# Fitting a nanobody to a mixed helix-and-strand surface

## The target and the chemical problem

Some protein surfaces offer a binder one dominant kind of chemistry; this one offers two. The target was a sulfurtransferase TusA family protein from *Acidulodesulfobacterium*, possibly one domain of a longer chain. Proteins of this family are known for handling sulfur in the cell. The binder was a nanobody, a single antibody domain of 122 residues that meets its target mainly through three loops, called CDR1, CDR2 and CDR3. In both chains, residues are numbered sequentially from the first one shown.

Target sequence: MNNVCMGNLAENIEYTESVVVDIRGVSCCMPPVGEFIIEMRQQPKNTVIELLTDKEEDVKEVIEWIKKVHQELLSVIEETGYWRIFAKKVDNM

Starting nanobody sequence: QVQLQESGGGSVQPGGSLTLSCAASGYTSRISVTGWFRQAPGKENEGVAAILKLGDYPTYADSVKGRFTISRDNAKDTVYLRMNSLKPEDTAIYYCASAVNIYGFFSGYDYWGQGTQVTVSS

Predicted starting complex, target first:
């Protein structure tokens, strides 16, 4: 396995009309929000991607990145012990 | 809980400018979004602008884009709405509102201020 963090990504793509990126508990391999960035770049236009993170710093980083790359933030929901962030790919990156 | 206090409303001539302030107090640590709404006479309440606590992500209604700017001072727990190039149709009571969760940038707000009047007339 060249990237042990890949298991988390594959495991969390499991439901709904959104693609889920779950980085809760991830501290290895690369900056945690990198998985979300990679997924957004790979997905076609109009895909909704959901990020699950248990770190407030990830929430801030992802929100600022979404704005920087001109994509659309849809929702930020605080659950017990983690956040759900929904974004839509509206332009090719 | 959270209390919101608007200030800065008043009367201006068309083309004028005003800055509204929304000071938050109480348990503000869980607030994720602060927004401005307005209600003109005989009209429904409409979203104007919203800004997140985390990250710099302002959102605007199409009718105010390019004329209004929302900003945030986290040290003061205060959100500002700078309104430039004001038009008579901007006349309304402006409400500050905030929410713990964002389910859409102009829906699901939990806390509301009392409102401040903005009047644009010659």
């Amino acid at each position: 396995m060249n990237n042990v963090c890949m298991g988390n990504l594959a495991e969390n793509i499991e439901y709904t009309e959104s693609v889920v990126v779950d980085i809760r508990g991830v501290s290895c391999c690369m900056p945690p929000v990198g998985e979300f960035i990679i997924e957004m770049r790979q997905q076609p236009k109009n895909t909704v991607i959901e990020l699950l993170t248990d770190k407030e710093e990830d929430v801030k980083e992802v929100i600022e990145w979404i704005k920087k790359v001109h994509q659309e933030l849809l929702s930020v929901i605080e659950e017990t012990g983690y956040w759900r962030i929904f974004a839509k790919k509206v332009d090719n990156m | 809980q959270v209390q919101l206090q608007e200030s800065g409303g008043g009367s201006v001539q068309p083309g004028g400018s005003l800055t509204l302030s929304c000071a938050a107090s109480g348990y503000t640590s869980r607030i994720s979004v602060t927004g401005w709404f307005r209600q003109a006479p005989g009209k429904e309440n409409e979203g104007v602008a919203a800004i997140l606590k985390l990250g710099d992500y302002p959102t605007y209604a199409d009718s105010v884009k390019g004329r209004f700017t929302i900003s945030r001072d986290n040290a003061k727990d205060t959100v500002y709405l700078r309104m430039n190039s004001l038009k008579p149709e901007d006349t309304a009571i402006y409400y500050c509102a905030s929410a713990v969760n964002i389910y859409g940038f102009f829906s699901g707000y939990d806390y509301w201020g009392q409102g401040t009047q903005v009047t644009v007339s010659s």

The region of interest on the target pairs a helix with a neighbouring strand. The helix carries oily residues such as Val59 and Ile63 among charged ones of both signs: Glu56, Lys60, Glu64 and Lys67. The strand, running from Leu73 to Ile77, is mostly oily, and the acidic Glu78 follows it. A binder therefore has to bury grease without stranding charge. No laboratory measurement supports what follows: the structures and the affinity outcomes alike were computed.

Edits were made one at a time, each on the current lead, which was at first the starting nanobody.

## The second and first loops

The first design carried Asp56Pro, in CDR2 of the binder. The affinity of this variant for the target was estimated to be lower than that of the current lead, so the starting sequence was kept. Neither the aspartate nor the proline was placed reliably against the target in the models, so no contact explains the result. What the edit certainly did was replace a negatively charged side chain with a rigid, uncharged one, and the loss of charge may have mattered on a surface that contains lysines.

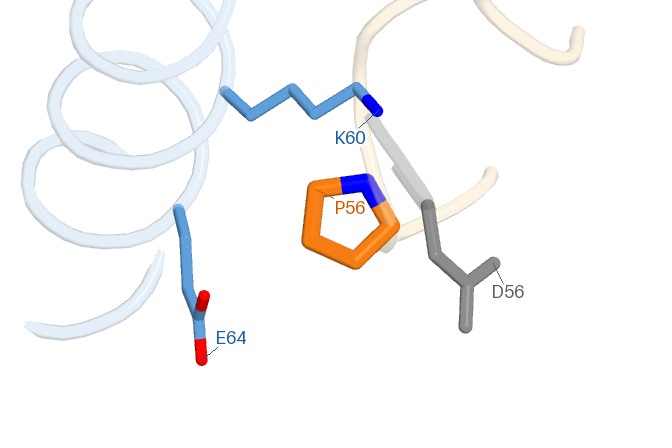
Close-up of Asp56Pro, with the old side chain in gray, the new one in orange and target residues Lys60 and Glu64 in blue, the old binder being laid onto the new pose. In every panel, a dashed line is a polar contact in that particular model; the text counts only contacts that most of the models share.

The next design tested Leu54Lys, also in CDR2. After this edit, the predicted affinity for the target was lower, and the lead did not change. Again the models gave no dependable position for either side chain. The edit exchanged an oily residue for a long, positively charged one, and a plausible inference is that position 54 was better served by grease than by charge.

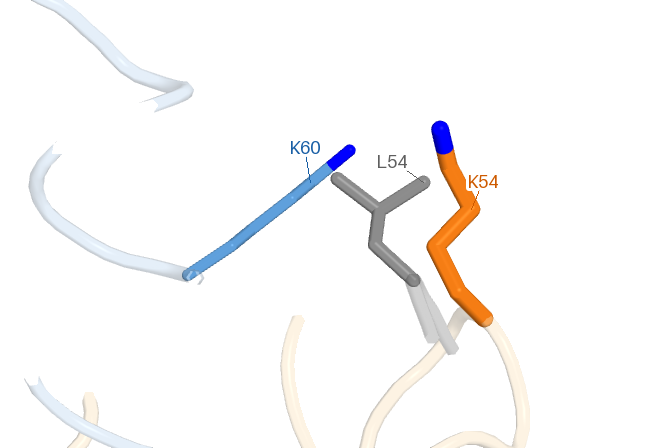
Close-up of Leu54Lys, with target residue Lys60 drawn and the old binder laid onto the new pose.

Arg30Gly moved attention to CDR1. The predicted call was no difference, and the starting nanobody remained the lead. The edit removed a long, positively charged side chain entirely. With no trustworthy contact before or after, the models could not show whether the arginine had been idle or whether its loss had been offset elsewhere.

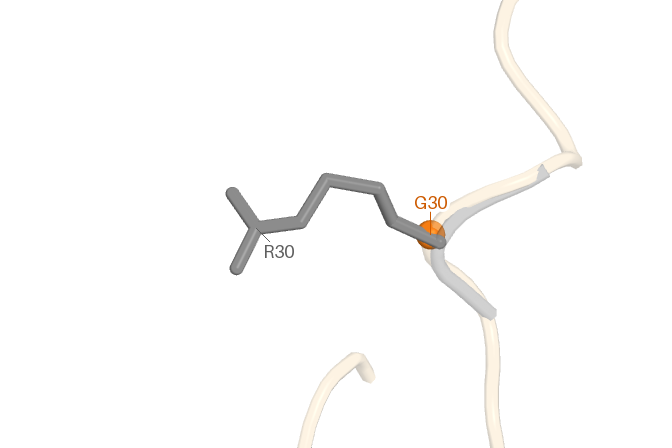
Close-up of Arg30Gly, the old binder laid onto the new pose, with no target residue close enough to be drawn.

Leu52Gly returned to CDR2. After it, the binder was expected to show a loss in affinity relative to the current lead, and the edit was dropped. Glycine has no side chain beyond a hydrogen, so whatever oily surface Leu52 had offered was gone. That may be the reason for the decline, although no reliably modelled contact was there to confirm it.

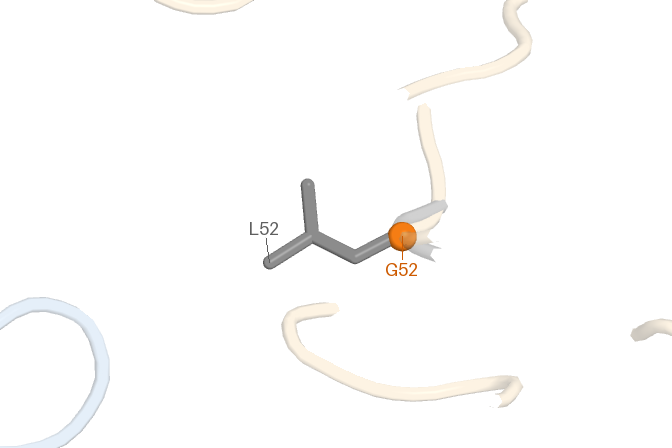
Close-up of Leu52Gly, the old binder laid onto the new pose, with no target residue close enough to be drawn.

Gly55Val put a side chain where CDR2 had had none. With this edit in place, the binder plausibly bound the target far better, according to the prediction, and it became the current lead. The glycine had no dependable contact; the valine was modelled against Lys60, Ile63 and Glu64 on the target helix. A compact, oily side chain could cover Ile63 and the carbon-rich parts of its charged neighbours, which is a likely source of the gain.

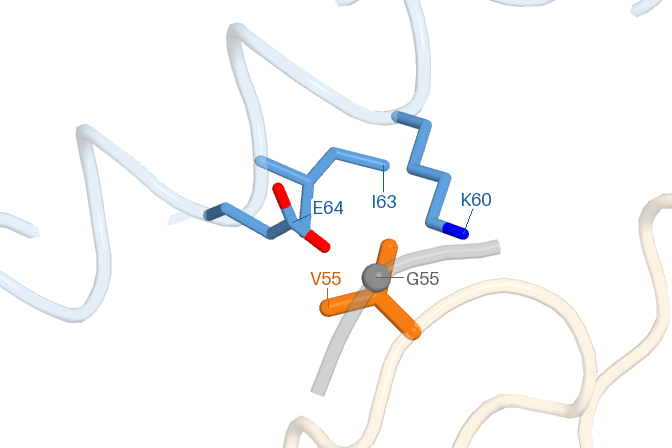
Close-up of Gly55Val beside target residues Lys60, Ile63 and Glu64.

## The third loop's phenylalanine and the middle of the second loop

On this new lead, Phe105Leu altered CDR3. Carrying it, the binder was predicted to form a weaker interaction with the target than the current lead did, so Phe105 stayed. The phenylalanine had rested against Leu73 on the target strand. The leucine made only slight contact with Leu73 and Leu74. Both side chains are oily, so the probable difference was the broad aromatic surface that leucine lacks.

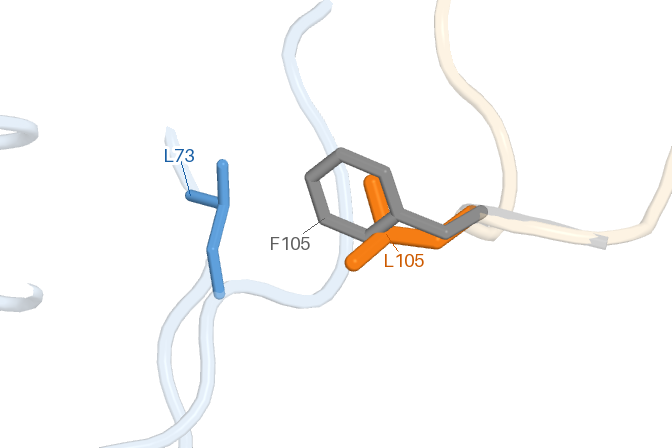
Close-up of Phe105Leu near target residue Leu73, with the old binder laid onto the new pose.

Asp56Gly revisited the CDR2 aspartate. The variant's affinity for the target was estimated to be far lower than that of the current lead, which was retained. In the lead, Asp56 now had a modelled role: its backbone hydrogen-bonded to Lys67 of the target, and its side chain formed a salt bridge with the same lysine. With glycine, no dependable contact was left. Glycine cannot supply the negative charge, and losing that partner for Lys67 probably contributed to the large drop.

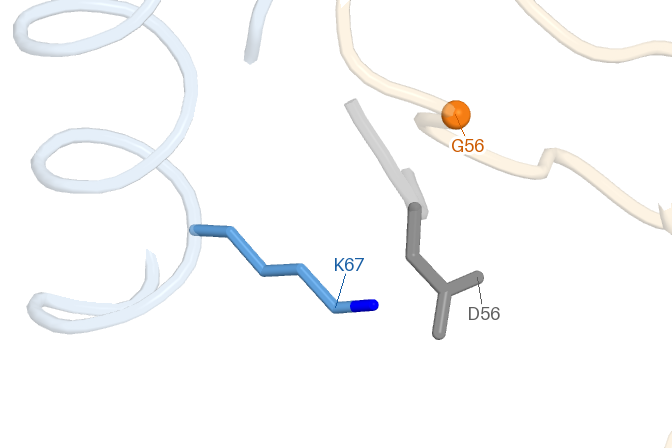
Close-up of Asp56Gly, with target residue Lys67 drawn.

Leu52Phe tried a larger oily residue in CDR2. After the edit, the predicted affinity for the target was far lower, and Leu52 was kept. The leucine had lain against Ile63 on the target helix, whereas the phenylalanine had no reliably placed contact. Grease was conserved here, so polarity cannot account for the fall; the bulk of the aromatic ring may simply have been too much for the space available.

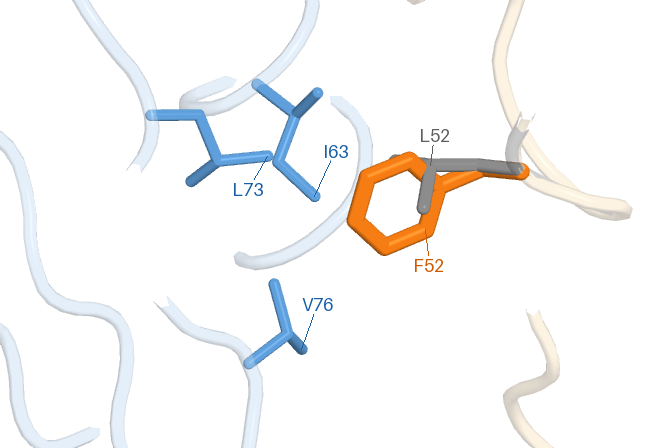
Close-up of Leu52Phe near target residues Ile63, Leu73 and Val76, with the variant laid onto the earlier design's pose.

Phe105Thr went further than the leucine edit at the same CDR3 position. The predicted call was much worse, and the lead was unchanged. The contact between Phe105 and Leu73 vanished, with no lasting one from the threonine. Elsewhere, Ile31 of the binder lost its contact with Trp83, and the backbone of Tyr103 lost its hydrogen bond to Ser75, while Ile102 gained contact with Ser75. A small, partly polar side chain was probably a poor substitute for an aromatic one beside leucine.

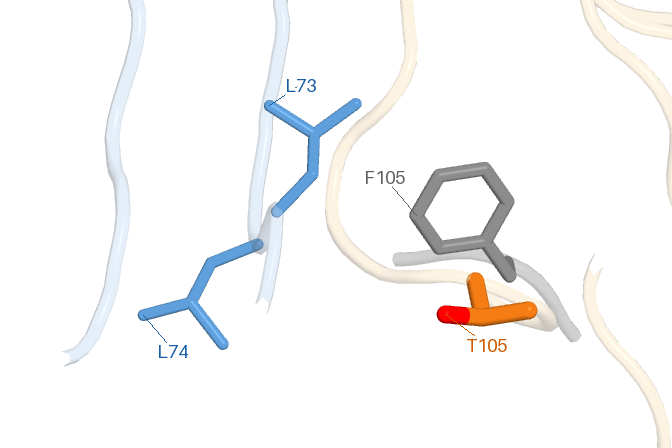
Close-up of Phe105Thr near target residues Leu73 and Leu74.

## The charged edge and the strand

Arg30Lys exchanged one positive side chain for another in CDR1. After it, the binder was expected to show parity in affinity with the current lead, so no change was carried forward. Both the arginine and the lysine lay against Glu56 of the target and formed a salt bridge with it. The conserved charge probably explains why so little changed.

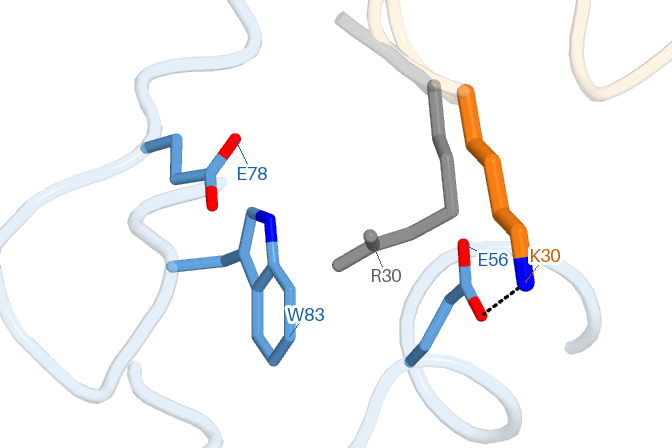
Close-up of Arg30Lys, with target residues Glu56, Glu78 and Trp83 drawn.

Ile102Phe enlarged an oily CDR3 residue facing the target strand. With it in place, the binder plausibly bound the target better, by prediction, and this design became the current lead. The isoleucine had touched Val76 and shared a backbone-to-backbone hydrogen bond with it. The phenylalanine kept that bond and spread its contacts over Leu73, Leu74, Ser75 and Val76. The pose also shifted: Arg30 gained a salt bridge with Glu78, while the contacts of Ile31 with Trp83 and of Leu54 with Val59 were lost, as was the hydrogen bond from Tyr57 to the backbone of Leu73. The larger aromatic surface against the strand is the likeliest reason for the gain, though the shift makes the share of each contact uncertain.

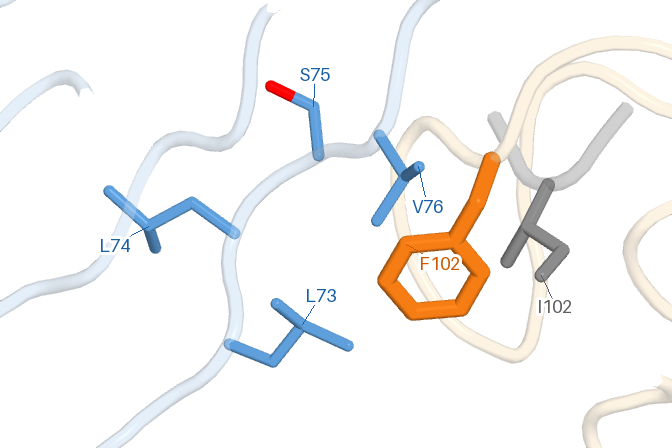
Close-up of Ile102Phe along target residues Leu73, Leu74, Ser75 and Val76.

Asn101Arg changed the CDR3 residue next door. Carrying it, the binder was predicted to interact with the target far more weakly than the current lead, and Asn101 was retained. The asparagine had touched Ile77, and its side chain had hydrogen-bonded to the backbone of Glu78. The arginine kept the contact with Ile77 and formed a salt bridge with Glu79 of the target, but the hydrogen bond was gone. The new charge pair evidently did not compensate in the prediction, perhaps because a small polar side chain suited this spot better than a long charged one.

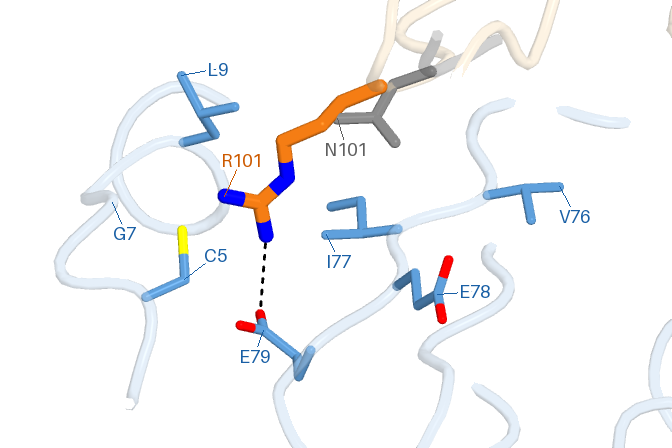
Close-up of Asn101Arg, with Ile77, Glu78 and Glu79 among the target residues drawn.

Asp56Glu lengthened the acidic side chain in CDR2 without changing its charge. The variant's affinity for the target was estimated to be close to that of the current lead, and the aspartate stayed. Before and after the edit, the backbone at position 56 hydrogen-bonded to Lys67. Keeping both that bond and the negative charge is a reasonable explanation for the even result.

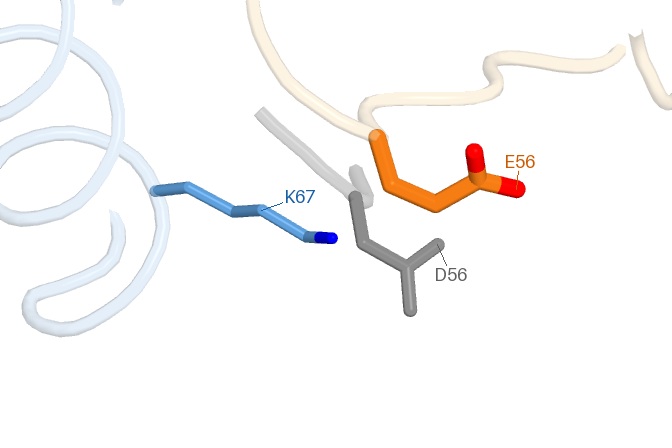
Close-up of Asp56Glu, with target residue Lys67 drawn.

## The helix-facing side of the second loop

Val55Arg placed a long, charged side chain where CDR2 met the helix. After the edit, the predicted affinity for the target was far lower, and Val55 was kept. The valine's contacts with Lys60, Ile63 and Glu64 gave way to no dependable contact at all. Putting a positive charge near Lys60, in place of grease, was probably unfavourable, even with Glu64 nearby.

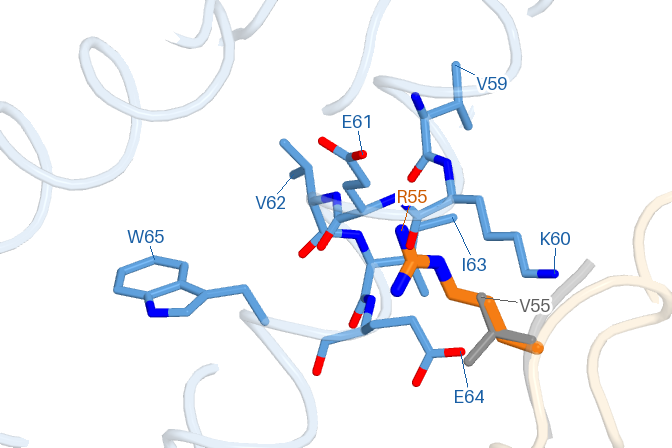
Close-up of Val55Arg, with the variant laid onto the earlier design's pose and Lys60, Ile63 and Glu64 among the target residues drawn.

Val55Met kept the position oily but made the side chain longer and more flexible. The predicted call was worse, and the lead stood. Methionine still touched Ile63 and Glu64 but no longer Lys60. Leu54 gained contact with Val59, while the backbone hydrogen bond from Asp56 to Lys67 disappeared. The longer side chain may have fitted less neatly and disturbed its neighbour.

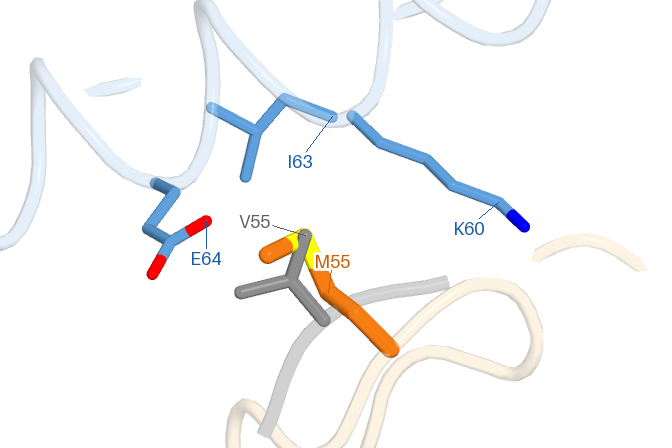
Close-up of Val55Met beside target residues Lys60, Ile63 and Glu64.

Val55Ala went the other way, trimming the side chain. After it, the binder was expected to show a loss in affinity relative to the current lead, so valine remained. Alanine, too, kept Ile63 and Glu64 and lost Lys60. Its smaller oily surface is the simplest explanation.

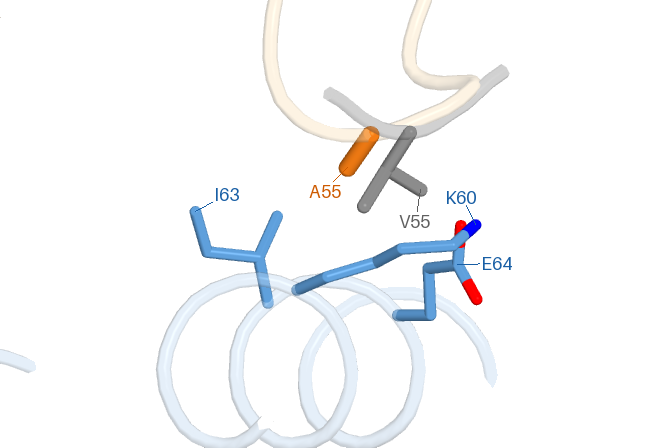
Close-up of Val55Ala beside target residues Lys60, Ile63 and Glu64.

Tyr57Pro replaced an aromatic residue towards the end of CDR2. With it in place, the binder plausibly bound the target worse, by prediction, and Tyr57 was retained. The tyrosine had reached Ile63, Lys67 and Leu73, bridging helix and strand. The proline touched only Lys67, although its backbone also hydrogen-bonded to that residue. New contacts from Ile31 to Val76 and from Leu54 to Val59 did not make up the difference. The loss of the broad aromatic surface was probably the larger effect.

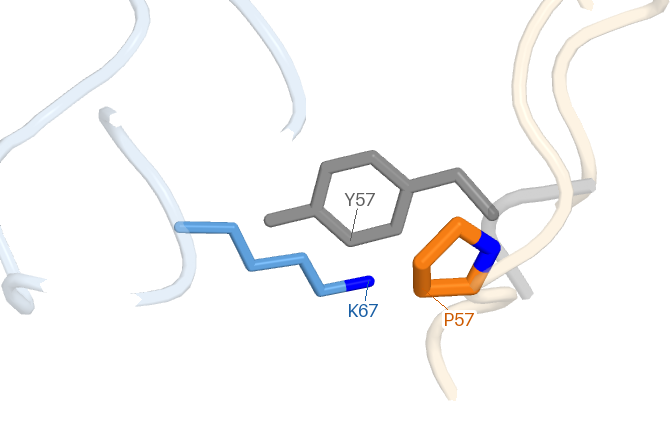
Close-up of Tyr57Pro, with target residue Lys67 drawn and the old binder laid onto the new pose.

Leu54Ile was a subtle edit in CDR2, since the two side chains have the same atoms arranged differently. Carrying it, the binder was predicted to form a stronger interaction with the target than the current lead, and it took over as lead. Leucine had touched only Glu56, whereas isoleucine reached Glu56, Val59 and Lys60. Arg30 regained its contact and salt bridge with Glu56, giving up the one with Glu78, and Ile31 gained contact with Val76. The change of shape may have let the side chain lie better along the helix, but the neighbouring changes could also have contributed.

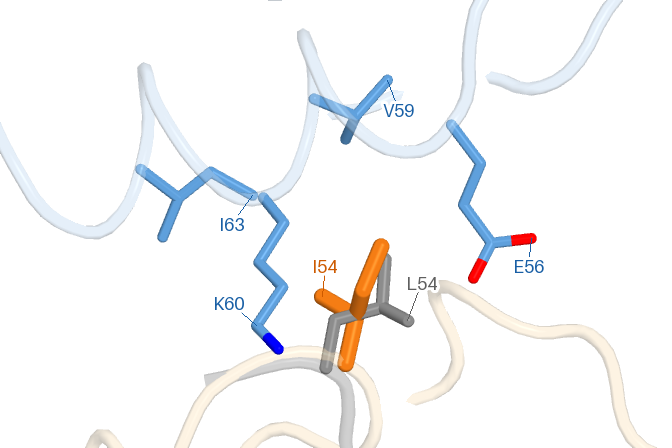
Close-up of Leu54Ile along target residues Glu56, Val59, Lys60 and Ile63.

## The third loop beside Glu78

Asn101His tested a ring at the CDR3 position where arginine had been tried. The variant's affinity for the target was estimated to be far lower than that of the current lead, which was kept. Histidine still touched Ile77 but lost the side-chain hydrogen bond to the backbone of Glu78. The contacts of Arg30 with Glu56, including the salt bridge, and of Ile31 with Val76 were lost as well. The missing hydrogen bond is a likely part of the cause, as it was also absent with arginine.

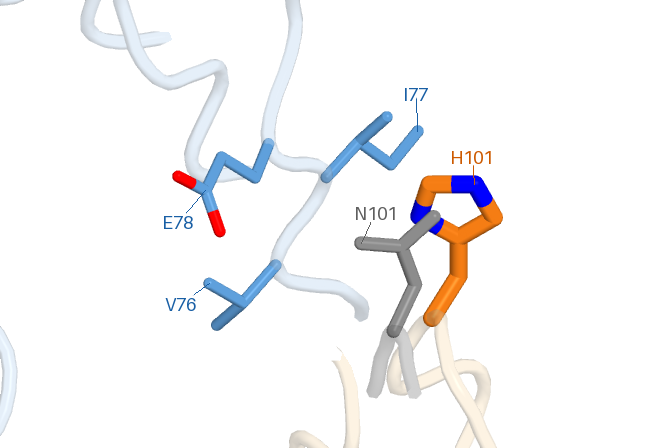
Close-up of Asn101His near target residues Val76, Ile77 and Glu78.

The overall best was thus the design carrying Gly55Val, Ile102Phe and Leu54Ile together, predicted to bind far better than the starting nanobody.

Final nanobody sequence: QVQLQESGGGSVQPGGSLTLSCAASGYTSRISVTGWFRQAPGKENEGVAAILKIVDYPTYADSVKGRFTISRDNAKDTVYLRMNSLKPEDTAIYYCASAVNFYGFFSGYDYWGQGTQVTVSS

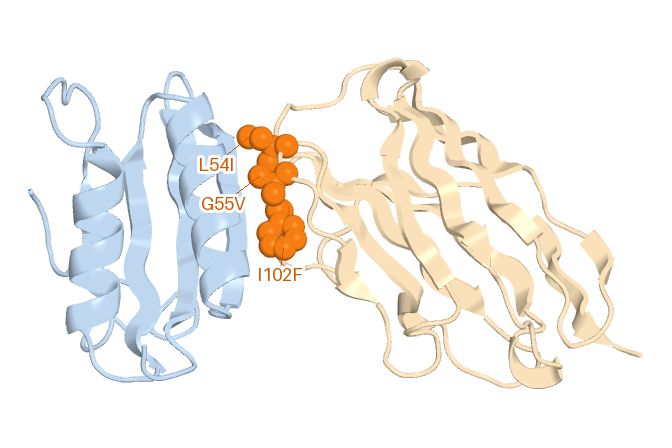
The whole final complex, with the target in pale blue, the binder in pale orange and the side chains that differ from the start as orange spheres.

## What this target wants from a binder

The predictions favor a binder that lays small and medium-sized oily side chains along the helix and aromatic ones near the strand, with a few well-placed polar groups between them. Position 55 was the most thoroughly tested. Valine was preferred there over glycine, alanine, methionine and arginine, which points to a compact, branched, oily residue against Lys60, Ile63 and Glu64. Position 54 also favored grease, isoleucine over leucine and leucine over lysine. Position 52 favored leucine over both glycine and phenylalanine, although it had no listed contact in the final model, so its role may be indirect.

Facing the strand, phenylalanine at position 102 was favored over isoleucine. At position 105, phenylalanine was favored over leucine and threonine, but those comparisons came before the pose shifted, and it too lacked a listed contact at the end. Tyrosine at 57 was preferred to proline. Ile31 and Tyr103 also touched the target in the final model, but neither was varied, so their importance remains untested.

Among the polar positions, 56 favored an acidic residue: aspartate and glutamate were predicted equivalent, while glycine and proline were worse. Asparagine at 101 was favored over arginine and histidine, both of which lost the hydrogen bond to the backbone of Glu78. Arginine and lysine were interchangeable at 30, opposite Glu56. Glycine there also made no predicted difference, but only in the starting nanobody, so the value of that salt bridge is unproven.

What the predictions advise against is positive charge at 54 or 55, loss of the acid at 56, and the assumption that a new salt bridge will repay a lost hydrogen bond at 101.